Shaping a minibinder for a Cereibacter acetyltransferase

The starting design is an 89-residue minibinder that rests two helices and its C-terminal tail against a GNAT family acetyltransferase from Cereibacter.

Starting design: SEEEKFELKDTDDPENIKYRRQAIRTAKDYLSYKAENAEDEEDRELAKELLKEHKEVLEENKGNLHEQAKKSRQLMREYPRKTGDLEFD

Target: MQDALELRDLEIGDAGWIVARHAEIYAAEAGFDLSFEAQVAEHMSRFIRTRDPARERAFIACLGGRRVGCLLCTRMGDESARISLFLVEPEMRCRGIGRHLLQQAMNFARAHGYASLCFWTFNGHHTSESLYVSSGFRRVTSHPAHSFGRDVIEQEWEIVL

Predicted starting complex, target first:
Amino acid sequence: MQDALELRDLEIGDAGWIVARHAEIYAAEAGFDLSFEAQVAEHMSRFIRTRDPARERAFIACLGGRRVGCLLCTRMGDESARISLFLVEPEMRCRGIGRHLLQQAMNFARAHGYASLCFWTFNGHHTSESLYVSSGFRRVTSHPAHSFGRDVIEQEWEIVL
Amino acid sequence: SEEEKFELKDTDDPENIKYRRQAIRTAKDYLSYKAENAEDEEDRELAKELLKEHKEVLEENKGNLHEQAKKSRQLMREYPRKTGDLEFD
């Protein structure tokens, strides 16, 4: 399966794929409504228009040229970065793709001078939690919220690099 | 409880101290960056307001690293919640 796994930066067409797949997967798995799709679309538009390519990057995971996952590493400030839009296609989960993406984001953040890396998530899904914990992240907040038409648990995770 | 308030002790685990200090630095770093770089002027002004509040929070909780870190994280959440700048997985 993963003999041909490649990670690359954003190319034309990837933003549309990211928006569509996030919207579809989160609608099916969490019941999120169109407001989530709108938010992902706006996030991708902003990333394309304003990213600092010296310190910010997209990671598109491809198997044999087919997109199977993604992750963005974006700048929060001079010494802090954020992971966002972290997704692995459901049929490709539990094959190390998510771990590989996360490790590459951490390597990128270290190499580009960040002292910390964080992300926010809308669920307490235990499968994702074990990946974050085994990668060295700590959950630093957890609270109920109402987002994208659903009651969710918002969580913040961070690692000091 | 309110009657049991007390100062944060410096004998905390070094890892906890590291993360608490980082939370304070991250909040300042994030809000400063948004104050200069957010696309909308209204959002930049909100970030400036939150930076002022952050300074006040740190002064109000001087000597209590735990509370400083907790409130720093809270302030970092206010910006994306109020501006709609949600960056979630």

Binder helix 1 runs from target R138 and V160 to the target stretch from R75 to S80. Helix 3 lies against target W120, H143 and nearby glutamates, while the tail forms backbone hydrogen bonds with target L85 and W120. All structures and binding effects here are computed, and would need experiments to confirm them. Mutations always refer to the binder, and each candidate is built on and compared with the running best, initially the starting design.

Candidate 1 makes K18M and F88D. Binder K18 touches target V160, while F88 touches target F122 and bonds to the L85 backbone. What happens?

Result: The pair is predicted to destabilize the complex greatly, and no reliable binding arrangement emerges. A carboxylate may be costly in the aromatic surroundings of position 88, though K18M could also contribute.

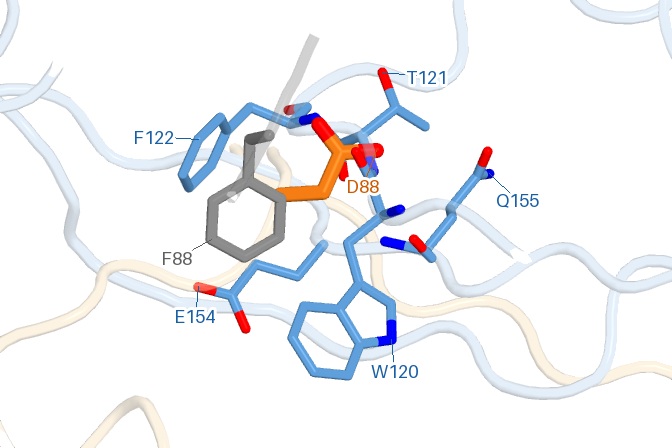
F88D overlaid on the earlier pose near target W120, F122 and E154, with the old side chain gray, the new one orange and target residues blue. These views use one predicted model apiece and draw its polar contacts as dashes; the text follows the consensus of the predictions, so the two can differ.

Candidate 2 combines Q22T and D29K. Binder Q22 lies against target S116 and V160, and D29 hydrogen-bonds to the target backbone from D78 to S80. How does charge reversal beside this acidic loop fare?

Result: Strong destabilization is predicted, with the binder's placement uncertain. Lysine cannot accept backbone hydrogen bonds as aspartate does, which may outweigh any charge attraction, but its effect is not separated from Q22T.

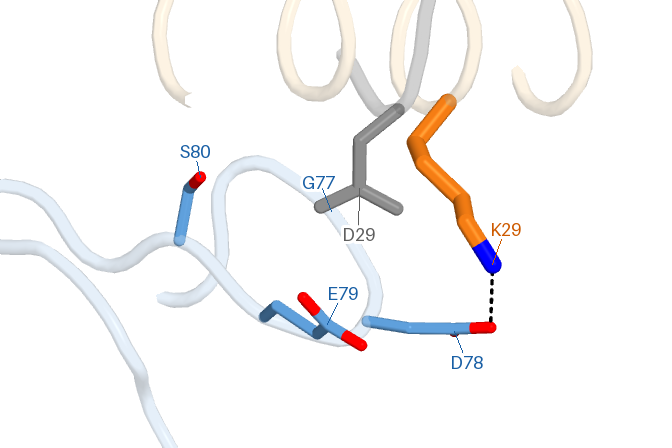
D29K beside target G77, D78, E79 and S80.

Candidate 3 carries only K18F. What does an aromatic ring do where lysine meets target V160?

Result: It is predicted to destabilize the complex severely. F18 still touches target V160, but binder Y19 loses its packing against target E158 and I159 and its hydrogen bond to the V160 backbone. The ring probably displaces its neighbour.

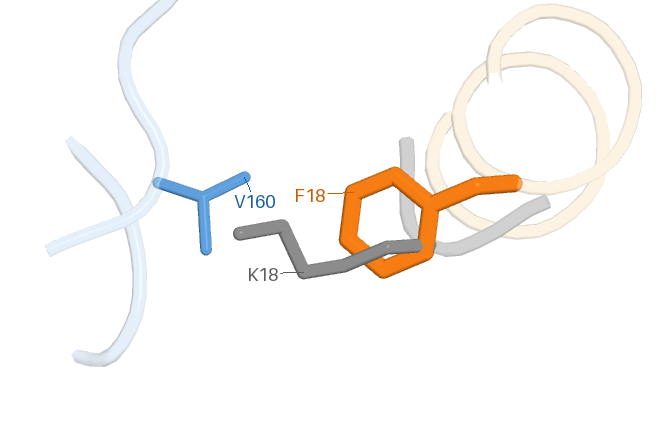
K18F next to target V160.

Candidate 4 makes D29E, Y30F, F88V and D89E. Binder D29 grips the target's acidic loop, Y30 and F88 touch target M76 and F122 respectively, and D89 bonds to target Y26, W120 and Y132. What follows?

Result: The set is predicted to destabilize the complex greatly. E29 loses the bonds to target S80, and E89 those to target Y26 and Y132. The backbone bond to target L85 shifts from position 88 to 89, and binder Y33 loses packing. Side-chain length may matter even when charge is preserved.

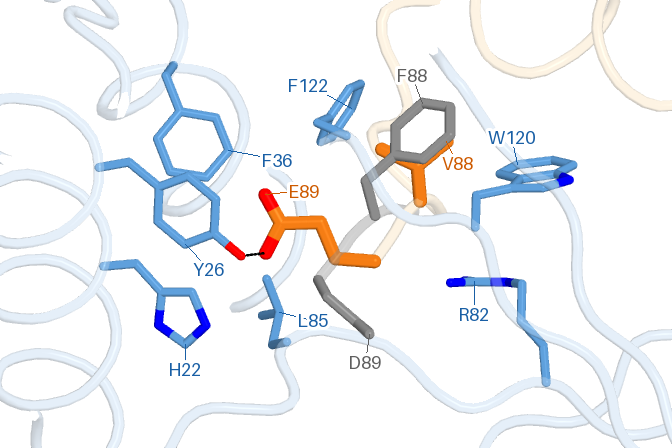
D89E and F88V among target Y26, L85, W120 and F122.

Candidate 5 brings Q22R, R25K, F88W and D89N. Binder Q22 touches target S116 and V160, R25 pairs with target E79, and F88 and D89 hydrogen-bond the tail in place. What is the net effect?

Result: Predicted stability is about the same, and the starting design stays. R22 takes over the salt bridge to target E79, W88 packs more broadly, and N89 keeps only the backbone bond to target W120. Gains and losses may cancel.

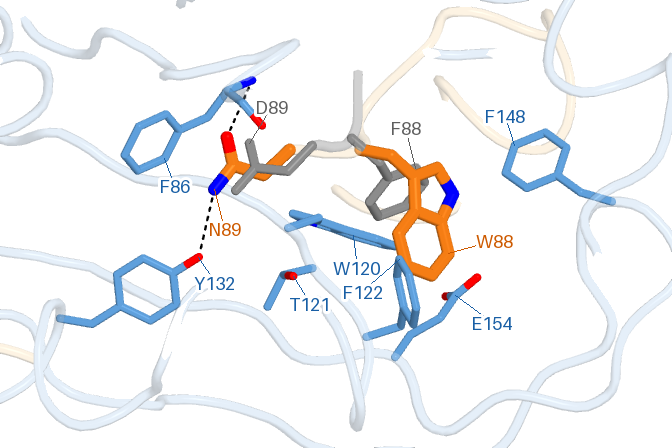
D89N and F88W near target W120, F122, Y132 and F148.

Candidate 6 pairs Q22T with E39W. Binder Q22 contacts target S116 and V160, and E39, in a loop, forms salt bridges with target R46 and R49. Which way does stability move?

Result: These mutations are predicted to destabilize the complex. T22 no longer reaches target S116, and W39 finds no lasting partner. Either loss could be responsible.

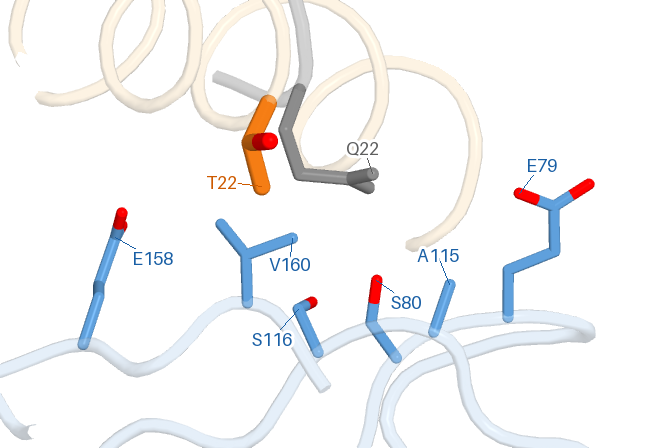
Q22T near target S116, E158 and V160.

Candidate 7 introduces D29L, Y30W, Y33W and L86Y. The first three sites cover target R75 to S80, and binder L86 touches target Q39. What do these bulkier side chains do?

Result: A large destabilization is predicted, and the binder has no dependable pose. Crowding and the loss of aspartate's hydrogen bonds are both plausible causes.

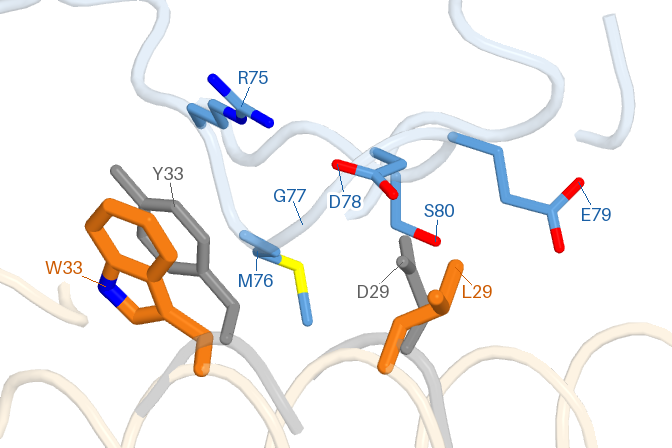
D29L and Y33W overlaid on the earlier pose along target R75 to S80.

Candidate 8 makes P80M in helix 3, where proline rests against target W120. How does methionine compare?

Result: P80M is predicted to stabilize the complex and joins the running best. M80 still touches target W120, while binder D85 gains a salt bridge to target R82 and E15 meets target R138, although R73 and R77 lose some packing. Replacing a rigid proline may let the helix and tail settle more comfortably.

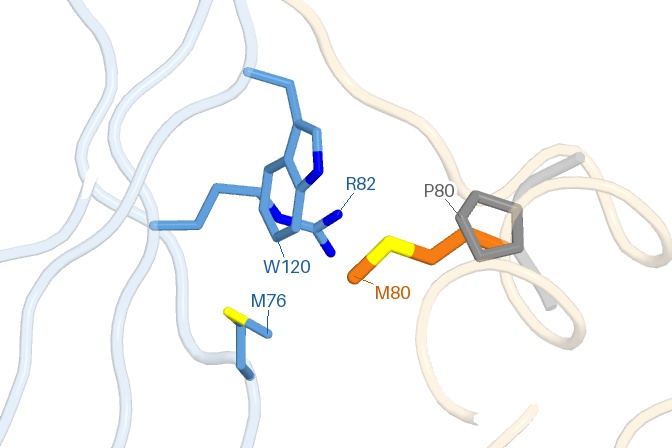
P80M with target M76, R82 and W120.

Candidate 9 makes D13V and F88R. Binder D13 now pairs with target R138, and F88 nestles among target W120, T121, F122, F148 and E154. What should we expect?

Result: The pair is predicted to destabilize the complex. R88 gains a salt bridge with target E154 but loses packing on W120 and T121, and V13 makes no lasting contact. The new charge pair apparently cannot repay these losses.

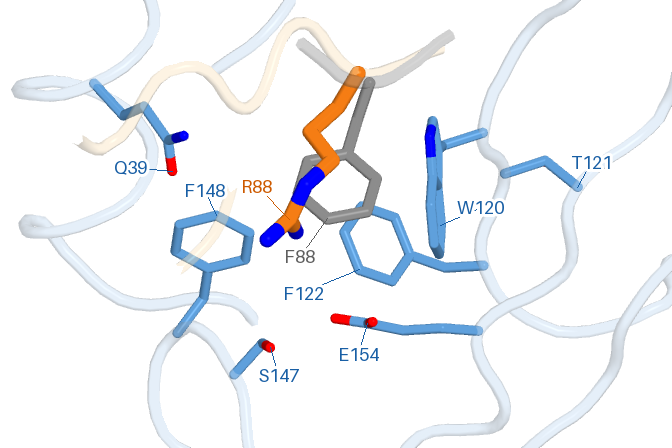
F88R among target W120, F122, F148 and E154.

Candidate 10 is Y33F alone. Tyrosine lies along target R75, M76 and G77, so what does removing its hydroxyl do?

Result: Predicted stability is essentially unchanged, and the mutation is not kept. F33 makes the same contacts, suggesting that the ring does the work.

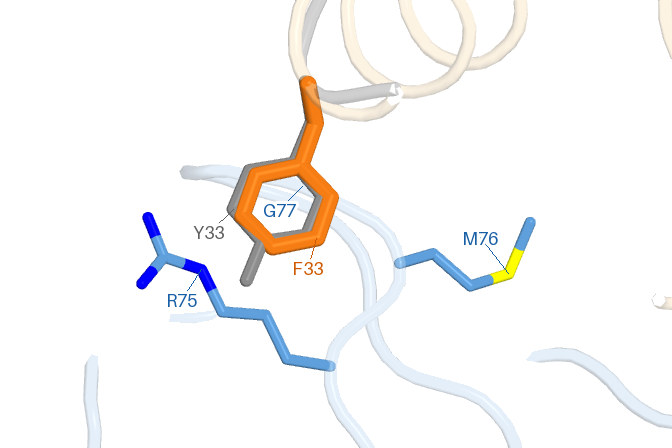
Y33F against target R75, M76 and G77.

Candidate 11 combines R77K and D89P. Binder R77 hydrogen-bonds to target H143, and D89 to target Y26, W120 and Y132. How does the complex respond?

Result: The predicted effect is roughly neutral, so the running best stands. K77 only grazes the target, while P89 lies against target Y26, W120 and F122, and binder E87 and F88 gain contacts. A rearranged tail may compensate for the lost bonds.

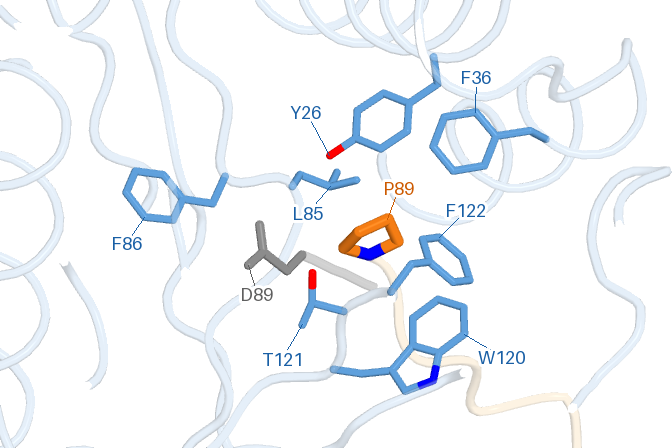
D89P near target Y26, L85, W120 and F122.

Candidate 12 makes E15Q, where glutamate leans on target R138. Does its charge matter?

Result: Little change in stability is predicted, and E15 stays. Q15 barely reaches target R138, so the original contact probably contributes little.

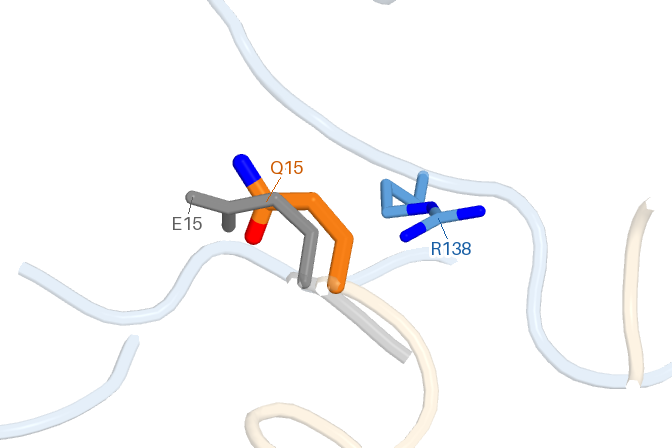
E15Q beside target R138.

Candidate 13 carries N16L, Y33R, R77D and L86H. Binder N16, R77 and L86 hydrogen-bond to target R138, H143 and Q39 respectively, and Y33 covers target R75 to G77. What is their combined effect?

Result: Together they are predicted to destabilize the complex sharply, leaving no trustworthy pose. Repulsion may contribute, with R33 near target R75 and D77 near target glutamates, but no single cause is isolated.

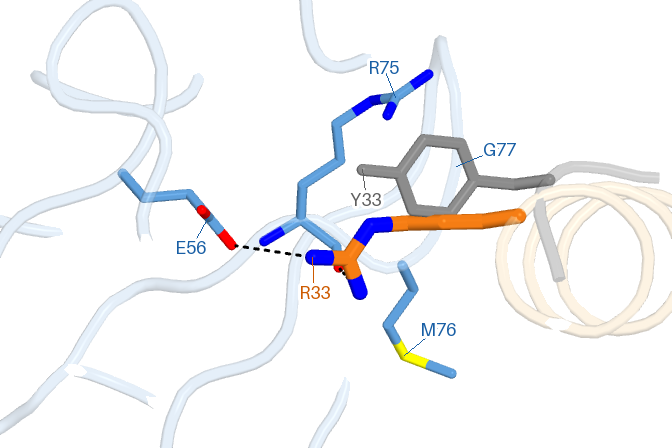
Y33R with target E56, R75, M76 and G77.

Candidate 14 makes E15I, N16H, Y30N and F88V. Binder E15 and N16 contact target R138, Y30 touches target M76, and F88 occupies the target's aromatic cluster. Where does this leave the complex?

Result: The combination is predicted to destabilize it. H16 loses the bond to target R138, and V88 loses target W120 and the L85 backbone bond. New contacts, including a hydrogen bond from N30 to target S80, seem insufficient to compensate.

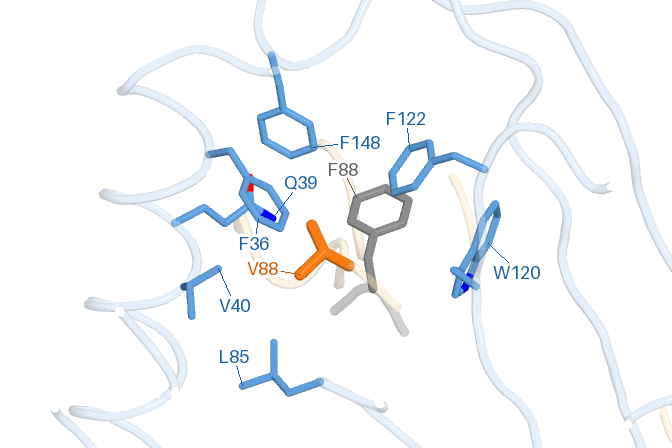
F88V among target F36, W120, F122 and F148.

Candidate 15 brings E4L, N16D, Y19R and R81K. Binder E4 and R81 currently lack steady partners, N16 bonds to target R138, and Y19 lies across target R138 and E158 to V160, bonding to the G136 and V160 backbones. How does the balance fall?

Result: The set is predicted to stabilize the complex and becomes the running best. D16 and K81 form salt bridges with target R138 and E154 respectively, L4 touches target I153, and binder F6 meets target V140 and T141. These gains may outweigh a cost at R19, which loses tyrosine's hydrogen bonds and puts positive charge beside target R138.

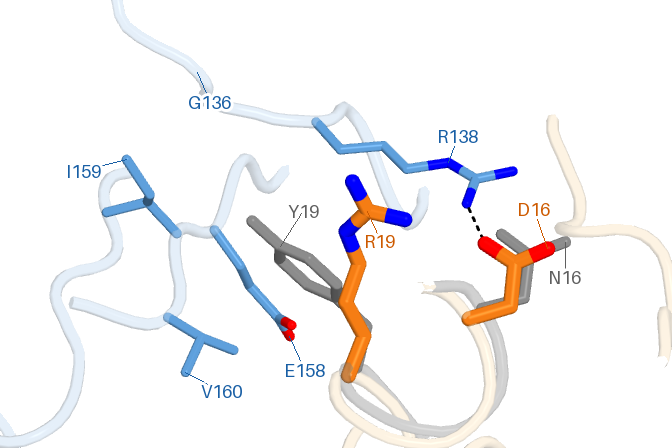
Y19R and N16D near target G136, R138 and V160.

Candidate 16 makes R19Y and R77Y. Binder R19 rests on target R138, while R77 touches target W120 and H143 and pairs with E154. What do tyrosines do here?

Result: They are predicted to stabilize the complex, and both are carried forward. Y19 regains its bonds to the target G136 and V160 backbones, and Y77 keeps the packing while hydrogen-bonding to target E154. Binder K5 and E7 also gain contacts with target S142 and R139 respectively. Relief of repulsion at position 19 probably helps, though the two mutations are not separated.

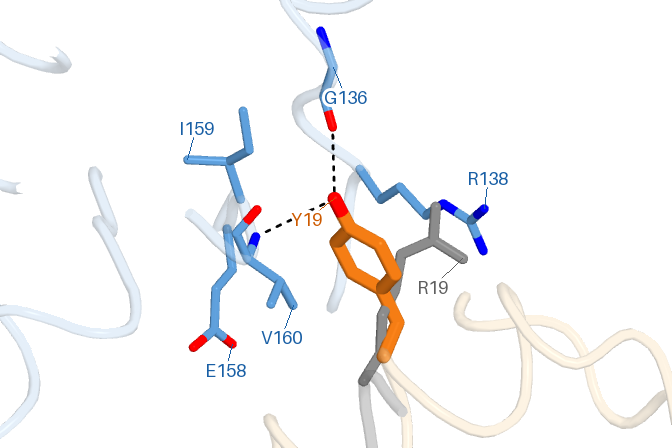
R19Y with target G136, R138, I159 and V160.

Candidate 17 combines K5E, E53R, H66Y and D89N. Binder K5 bonds to the target S142 backbone, E53 and H66 have no regular target partners, and D89 bonds to target Y26, W120, T121 and Y132. What changes?

Result: Predicted stability holds about level, and none is kept. E5 retains the backbone bond, R53 and Y66 stay unengaged, and N89 preserves most of aspartate's hydrogen bonds, which likely explains the tolerance.

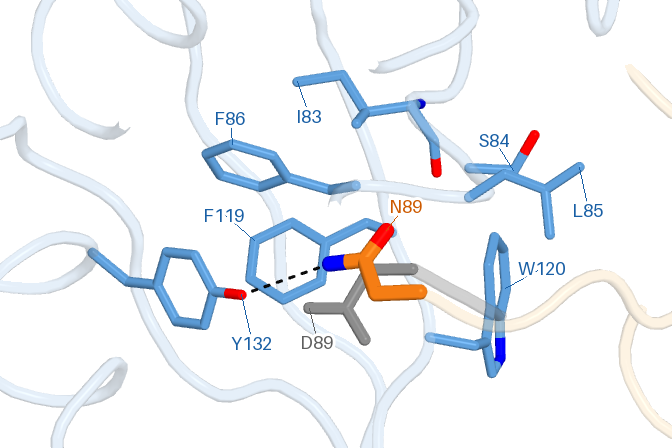
D89N near target F119, W120 and Y132.

Candidate 18 pairs E7Y with Y30F. Binder E7 forms a salt bridge with target R139 and hydrogen bonds with target V140 and S142, and Y30 touches target M76. How does this pair fare?

Result: No appreciable change is predicted, so the running best remains. Y7 trades the salt bridge for packing along target R139 to S142 while keeping the hydrogen bonds, and F30 still touches target M76. The exchange appears even.

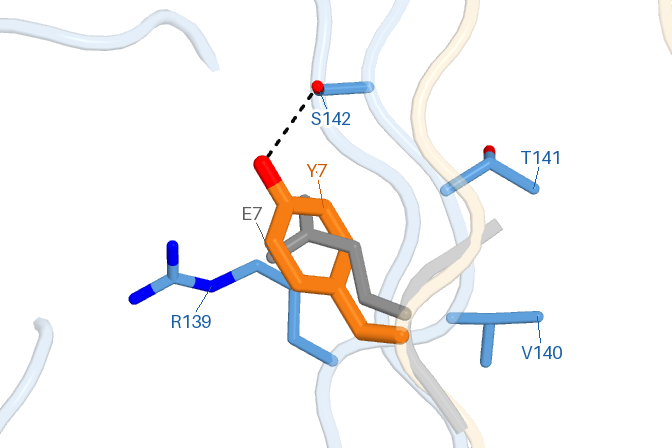
E7Y along target R139, V140, T141 and S142.

The overall best is candidate 16. Relative to the start it carries E4L, N16D, R77Y, P80M and R81K, which together are predicted to stabilize the complex greatly.

Final design: SEELKFELKDTDDPEDIKYRRQAIRTAKDYLSYKAENAEDEEDRELAKELLKEHKEVLEENKGNLHEQAKKSRQLMYEYMKKTGDLEFD

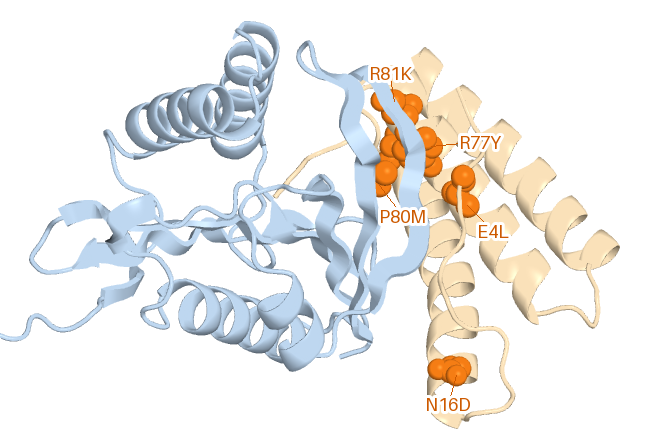
The whole final complex, with the target pale blue, the binder pale orange and side chains that differ from the start as orange spheres.

Along binder helix 1, the predictions favor aspartate at 16 facing target R138, tyrosine at 19 bonding to the target backbone, aspartate at 29 holding the target's acidic loop, and aromatic rings at 30 and 33, whose hydroxyls appear dispensable. In helix 3 they favor methionine over proline at 80, with tyrosine at 77 and lysine at 81 engaging target E154. Of the retained mutations, only P80M is tested alone.

At the binder's ends, the predictions favor backbone pairing of positions 5 and 7 with target S142 and V140, and a large aromatic residue at 88 among target W120, F122 and F148. Aspartate suits position 89, although asparagine and proline appear in neutral combinations. The clearest thing to avoid is phenylalanine at 18. Combined mutations also argue against small or charged residues at 88, replacing aspartate at 29, and shortening position 22 to threonine.